User: How can a small protein grip a surface that combines an exposed strand with a helix bearing both greasy and charged side chains? The target is a DUF4160 domain-containing protein from Gemmatimonadota, and the binder is a 73-residue minibinder.

Target: MPTVLKTAGFIIRVHGPPREHPPPHVHVERGHDELVVIRLGTATSPPSVWAVYRMRNVDVLRAFRLVETHHALIDAAWRRLHG

Starting binder: MVYILVNKDGDEFEVTAMYEENENNVEELYLDAKLSEEEVLEIIKKHFGLKTLRLTHSIDNEGQEYLFILAEQ

Backbone model:
Amino acid sequence: MPTVLKTAGFIIRVHGPPREHPPPHVHVERGHDELVVIRLGTATSPPSVWAVYRMRNVDVLRAFRLVETHHALIDAAWRRLHG
Amino acid sequence: MVYILVNKDGDEFEVTAMYEENENNVEELYLDAKLSEEEVLEIIKKHFGLKTLRLTHSIDNEGQEYLFILAEQ
């Protein structure tokens, strides 16, 4: 489960392919048990929050902003692992 | 841009907003859980002065619903 970036207490990870090919997404973790799953943006759609686990709303939004800020790096990591 | 997350916590919707220009400027608003989604969205639009918005629905493994809003003022 490769880590793409660690910053501001968050860990951004891209998971390897499942049996089916889901839409591109990342897992953003914080601390022991906090997680948000963010679907990556496309040319026609911005990224979006897909699932939240034990993360406070403000931290979800901070995680979302980090994904926006580093979107190109994350896209490259996704393509390297799944392409 | 304003980034807004809404979740239902007991008898209230918790609305959390963060501004792109100053991410330390975080605002919280609590709304009656008996309001419909349409009513909640209208209150949010008026309170934050939103002109455009994009809405995404999300749920966790326990079925808790979140509304994720990307908006311009």

Model: It has to cover the greasy groups while giving any buried polar group a partner. All structures and binding effects here are computed predictions, not measurements. Each mutant is compared with the working design, the best binder so far, and substitutions are always in the binder.

User: Does Asn61Glu disrupt association with the target?

Model: No, predicted association is unaffected. This loop asparagine rests against target Tyr53, while glutamate finds no lasting partner, so that contact seems dispensable here. The starting binder remains the working design.

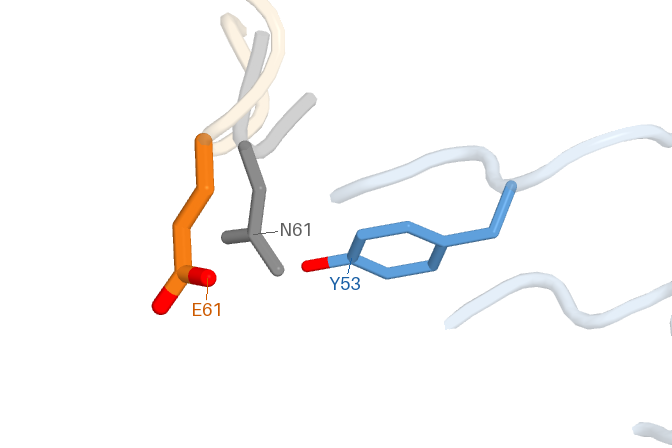
Asn61Glu near target Tyr53, with the old side chain gray, the new one orange and target residues blue. Throughout, dashed lines are the polar contacts of just the one model drawn; a bond that most other predictions lack is treated as absent in the text.

User: How does Leu5Phe compare with the working design in affinity?

Model: Its predicted affinity matches closely, and it is not kept. In the first strand, leucine touches target Asn57, Val60 and Leu61, and the larger ring also reaches target Val52. Hydrogen bonds to target Asn57 form at binder positions 5 and 14 but vanish at binder Asn7, so gains and losses may cancel.

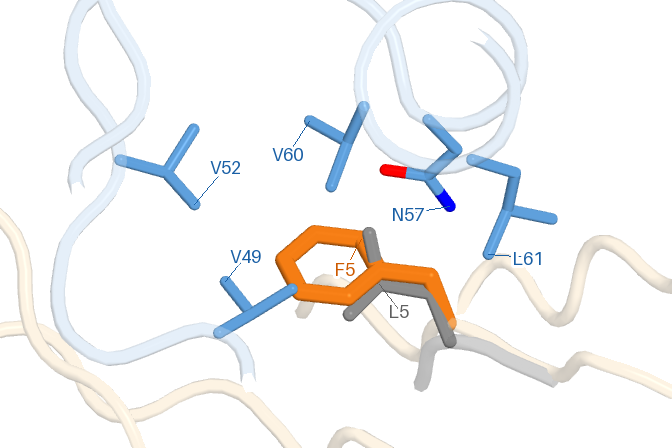
Leu5Phe with target Val49, Val52, Asn57, Val60 and Leu61.

User: Is Thr16Ser worse at binding?

Model: No, it is predicted to be equivalent. Serine keeps the second strand's hydrogen bond to target Asn57 but, lacking a methyl, loses target Val58 and Leu61. That methyl apparently adds little, though threonine stays.

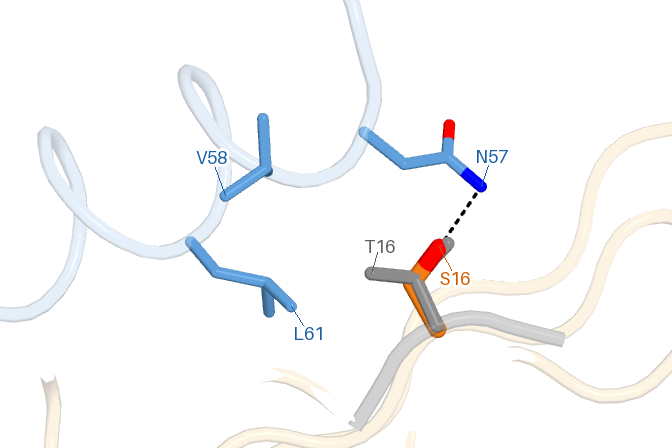
Thr16Ser with target Asn57, Val58 and Leu61.

User: Does Asn61Asp outperform the working design?

Model: No, they are predicted to perform alike. Aspartate, similar in shape, lies against target Tyr53 as asparagine does. Its charge brings no evident benefit, and it is set aside.

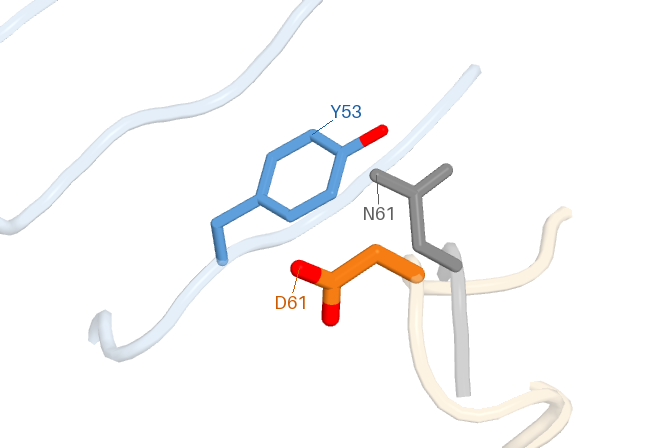
Asn61Asp beside target Tyr53.

User: How would you characterise the impact of Leu5Ser with Phe68Gln on the bound state?

Model: The modelled bound state is greatly destabilised, with no reliable binding arrangement. Binder Phe68, in the fifth strand, normally meets target Ser48, Val49, Leu61 and Phe64, and binder Leu5 shares that target leucine. Making both polar probably removes the interface's greasy centre, though their separate costs are unknown.

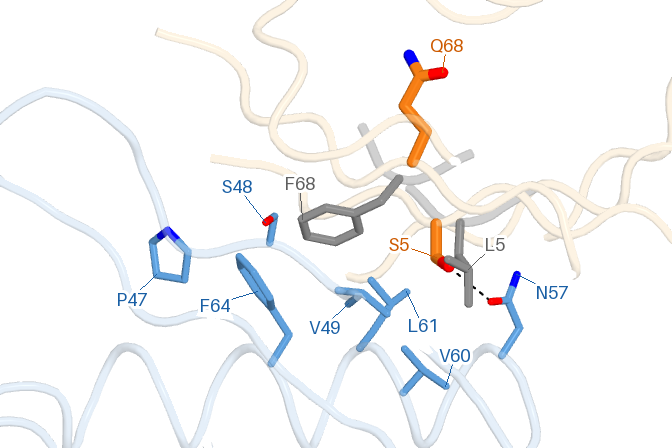
Leu5Ser and Phe68Gln with target Val49, Val60, Leu61 and Phe64.

User: Does Leu70Ile disrupt association?

Model: No, association is expected to be unaffected. This fifth-strand residue keeps target Phe64 but loses target Pro46, suggesting that the proline contact is minor. Leucine stays.

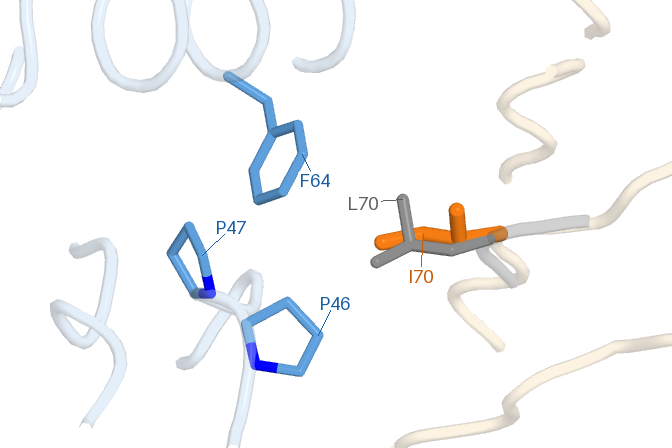
Leu70Ile with target Pro46, Pro47 and Phe64.

User: How does Ser58Ala compare in affinity?

Model: It is predicted to outperform the working design. In the fourth strand, serine touches target Trp50, whereas alanine touches both that residue and target Val49. A methyl probably suits these nonpolar neighbours better than a hydroxyl, which is costly to strip of water. This mutant becomes the working design.

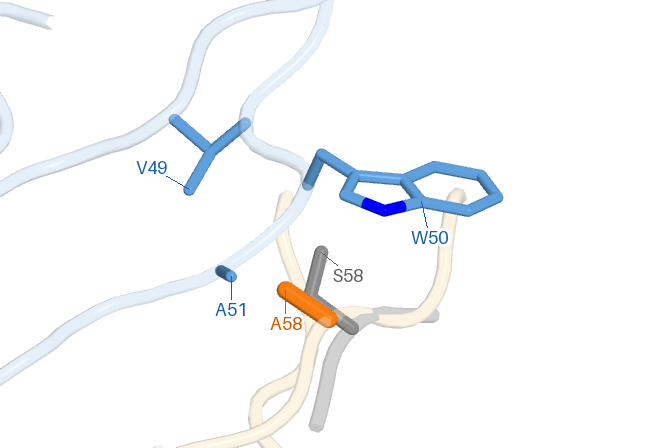
Ser58Ala with target Val49, Trp50 and Ala51.

User: Is Phe68Trp worse at binding?

Model: Yes, it is predicted to be worse. Tryptophan meets the same target residues, Ser48, Val49, Leu61 and Phe64, so the contacts do not explain the drop. The larger ring may fit less comfortably.

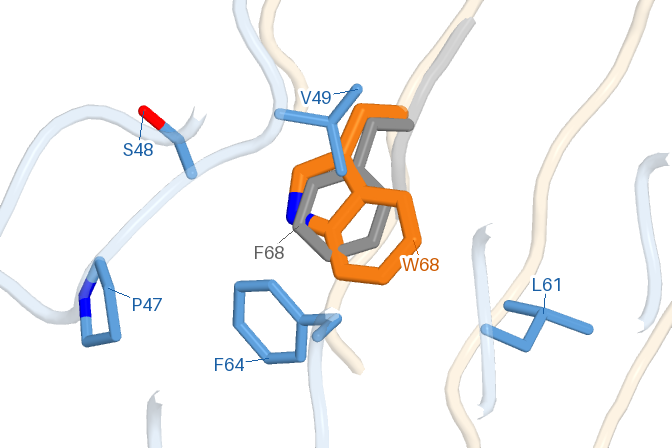
Phe68Trp with target Ser48, Val49, Leu61 and Phe64.

User: Does Phe68Val outperform the working design?

Model: No, it is predicted to underperform badly. Valine retains target Val49 and Phe64 but loses target Ser48 and Leu61. The backbone hydrogen bonds from binder Ile59 to target Trp50 and Val52 also disappear. An underfilled site may therefore unsettle the neighbouring strand pairing.

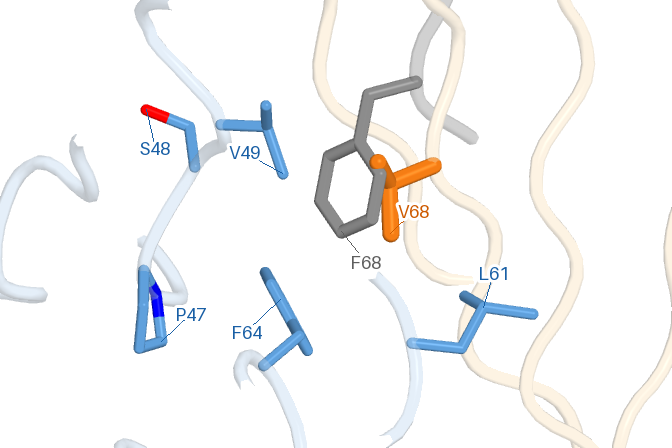
Phe68Val with target Ser48, Val49, Leu61 and Phe64.

User: What is the impact of Thr56Met with Ile59Val on the bound state?

Model: The computed bound state is destabilised. Both lie in the fourth strand. Methionine touches target Ser48 as threonine does, but valine only grazes the target strand, losing isoleucine's backbone bonds to target Trp50 and Val52. Weakened pairing is a plausible cause, although neither substitution is tested alone.

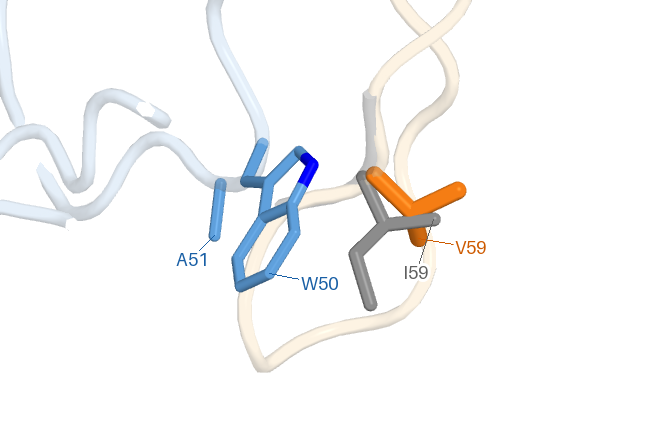
Ile59Val beside target Trp50 and Ala51.

User: Does Leu5Arg with Phe68Asn disrupt association?

Model: Yes, predicted association is severely disrupted. The binder sits differently, and neither new residue holds a target contact. Charged and polar groups are presumably poor replacements for the hydrocarbons covering target Val49, Val60, Leu61 and Phe64.

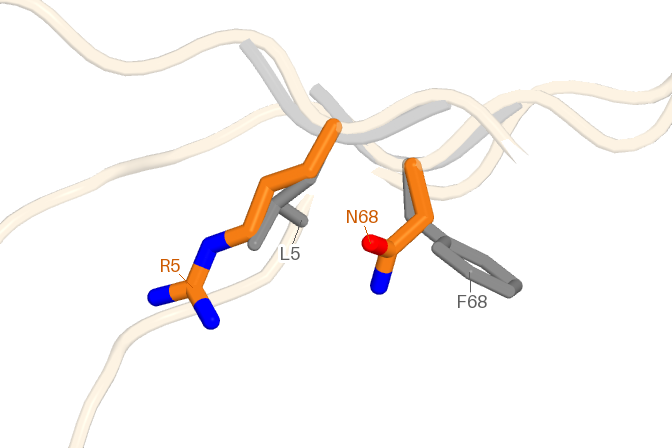
Leu5Arg and Phe68Asn, with the old binder laid onto the new pose and no target residue close enough to draw.

User: How does Tyr3Ile with Thr56His compare in affinity?

Model: It is predicted to match the working design closely, and is not adopted. In the first strand, isoleucine keeps tyrosine's contacts with target Phe64 and Arg65 and adds target Leu61, but loses the hydrogen bond to target Glu68. Histidine still touches target Ser48. Both positions seem adaptable, unless their effects offset each other.

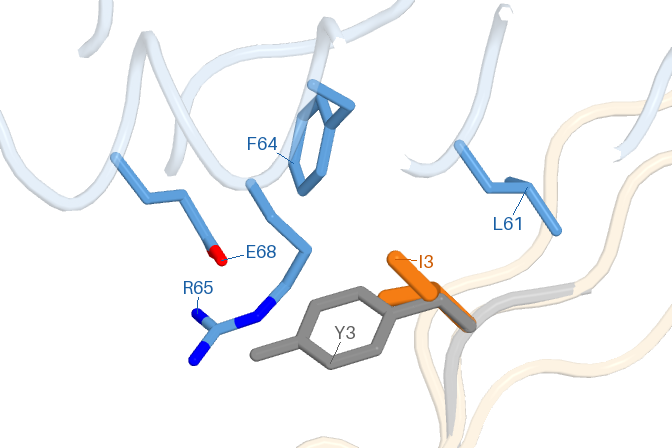
Tyr3Ile with target Leu61, Phe64, Arg65 and Glu68.

User: Is Thr16Ile with Phe68Leu worse at binding?

Model: Yes, it is predicted to be far worse, and no dependable complex emerges. Isoleucine lacks the hydroxyl that threonine offers target Asn57, and leucine lacks the ring that spans the site between target Val49 and Phe64. Either loss could contribute.

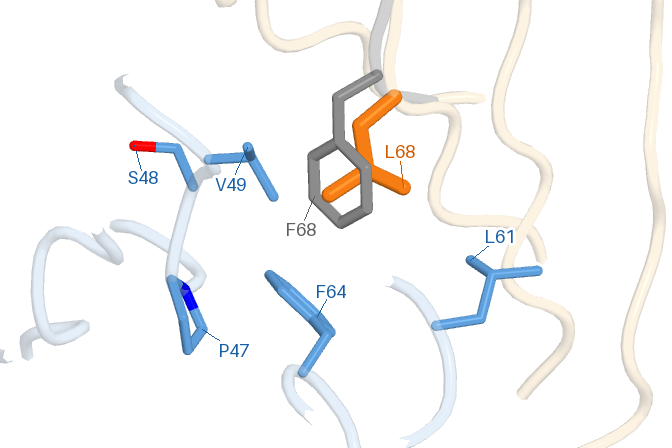
Phe68Leu with target Ser48, Val49, Leu61 and Phe64.

User: Does Phe68Ile outperform the working design?

Model: No, it is expected to underperform. Like valine, isoleucine keeps target Val49 and Phe64 while losing target Ser48 and Leu61. Binder Ala58 also parts from target Trp50. Greasiness alone seems insufficient without phenylalanine's shape.

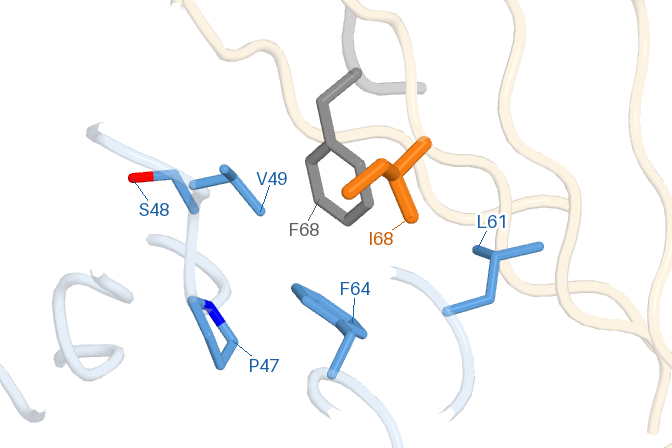
Phe68Ile with target Ser48, Val49, Leu61 and Phe64.

User: How do Asn7Ser and Asn61Glu together affect the bound state?

Model: The modelled bound state is stabilised. Serine preserves the first strand's hydrogen bond to target Asn57, which also gains a backbone-mediated bond with binder Glu14. The new glutamate touches target Tyr53 and forms a salt bridge with target Arg54. That pairing may help, but Asn61Glu alone made no difference earlier, so credit stays with the combination. Both substitutions enter the working design.

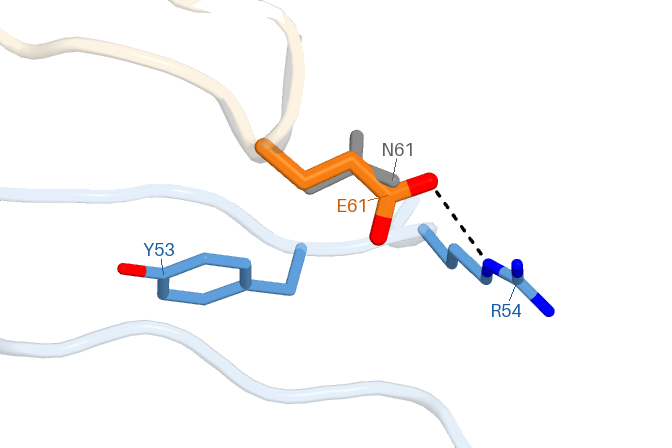
Asn61Glu with target Tyr53 and Arg54.

User: Does Val6His with Glu23Tyr disrupt association?

Model: Yes, association is predicted to be severely disrupted. Binder Glu23, in a loop, forms a salt bridge with target Arg65, which tyrosine merely brushes. Position 6, in the first strand, has no lasting target contact either way. The lost charge pair could be responsible, but so could an effect of histidine on the binder's fold.

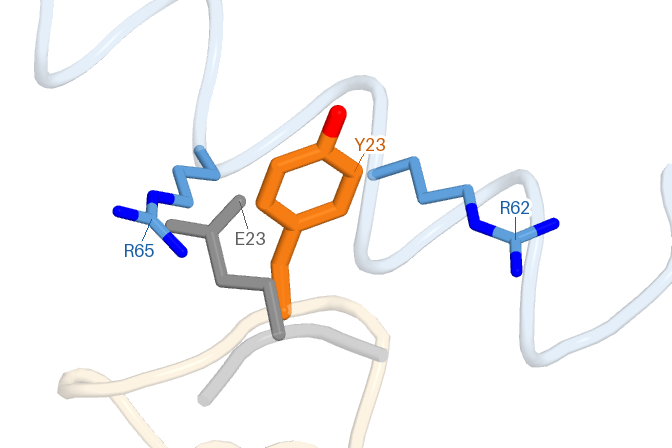
Glu23Tyr near target Arg62 and Arg65.

User: How does Glu23Gln with Phe68Leu compare in affinity?

Model: Its predicted affinity falls far short. Neutral glutamine gives up the salt bridge to target Arg65, and leucine retains only target Phe64. Binder Ile59 also loses its backbone bond to target Val52, and binder Glu61 its salt bridge. The damage is widespread and cannot be assigned to one substitution.

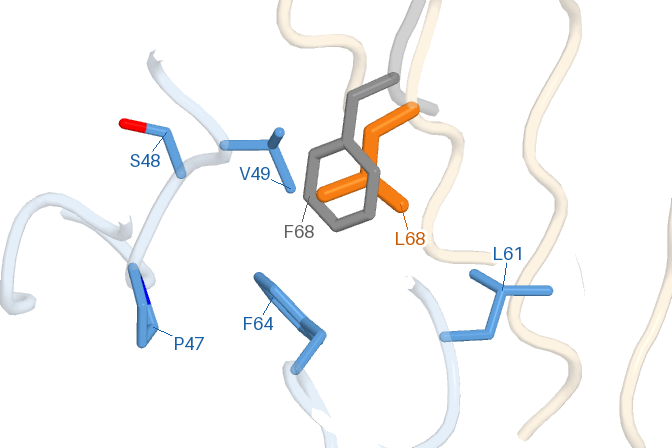
Phe68Leu with target Ser48, Val49, Leu61 and Phe64.

User: Is Leu5Phe with Tyr66Asn worse at binding?

Model: No, it is predicted to be better. Phenylalanine keeps leucine's partners and adds target Val49 and Val52, while asparagine, in the fifth strand, gives up tyrosine's contact with target Val52. Binder Glu61 trades its salt bridge for hydrogen bonds to the backbone of target Val52 and Arg54. Leu5Phe alone was neutral in the starting binder, so perhaps removing tyrosine makes room for the ring. Both are carried forward.

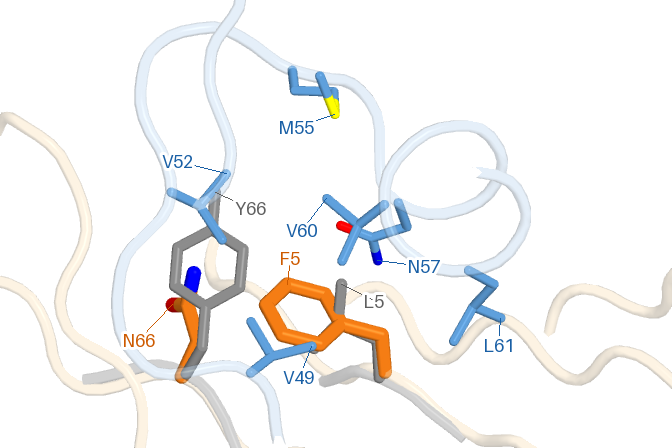
Leu5Phe and Tyr66Asn with target Val49, Val52, Asn57, Val60 and Leu61.

User: Does Glu61Val with Phe68Tyr outperform the working design?

Model: No, it is predicted to underperform by a wide margin. Valine keeps target Tyr53 but loses the hydrogen bonds to target Val52 and Arg54. Tyrosine retains only target Val49, possibly because its hydroxyl is unwelcome in a greasy site. Binder Phe5 also loses target Val52. Either substitution, or both, may be responsible.

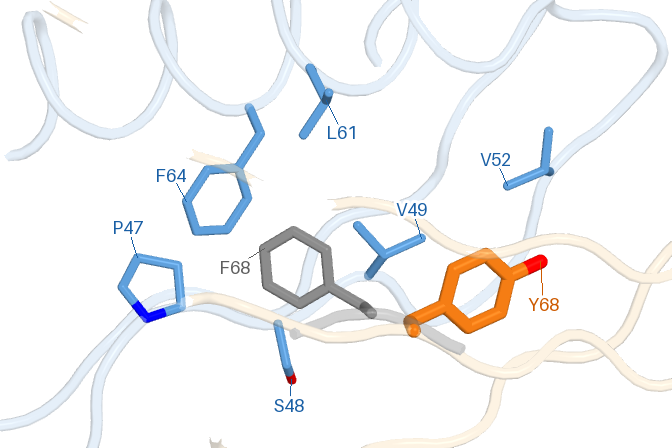
Phe68Tyr with target Val49, Val52, Leu61 and Phe64.

User: Which design is best overall?

Model: The one carrying Leu5Phe, Asn7Ser, Ser58Ala, Asn61Glu and Tyr66Asn. It is predicted to bind far better than the starting binder, with a confidently modelled interface.

Final binder: MVYIFVSKDGDEFEVTAMYEENENNVEELYLDAKLSEEEVLEIIKKHFGLKTLRLTHAIDEEGQENLFILAEQ

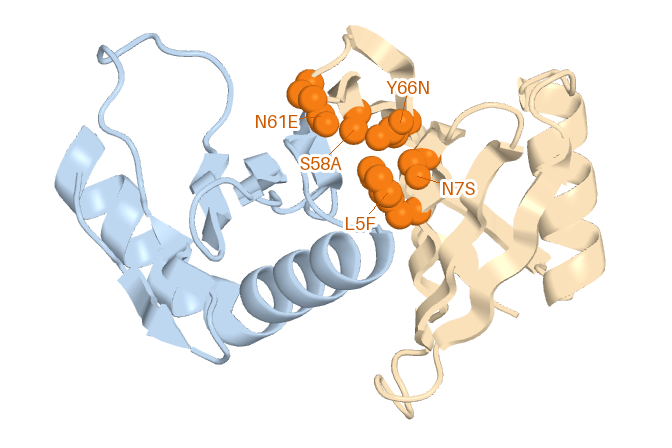
The whole final complex, with the target pale blue, the binder pale orange and side chains that differ from the start as orange spheres.

User: What does this target want from a binder?

Model: The predictions favor a greasy centre over target Val49, Val52, Val60, Leu61 and Phe64. Binder position 68 does best with phenylalanine, as larger and smaller replacements both fare worse. Position 5 suits leucine or phenylalanine, the latter doing best alongside binder Asn66, and position 58 prefers alanine to serine.

Around that centre, they favor backbone pairing from binder Ile59 and Glu61 to the target strand, small hydrogen-bonding side chains at binder positions 7 and 16 for target Asn57, and glutamate at binder position 23 facing target Arg65. Much of that evidence comes from paired substitutions and is less certain. Binder positions 3, 56 and 70 appear more forgiving.

The changes to avoid are replacing binder Phe68, making positions 5 and 68 polar together, loosening the strand pairing and, more tentatively, removing the charge opposite target Arg65.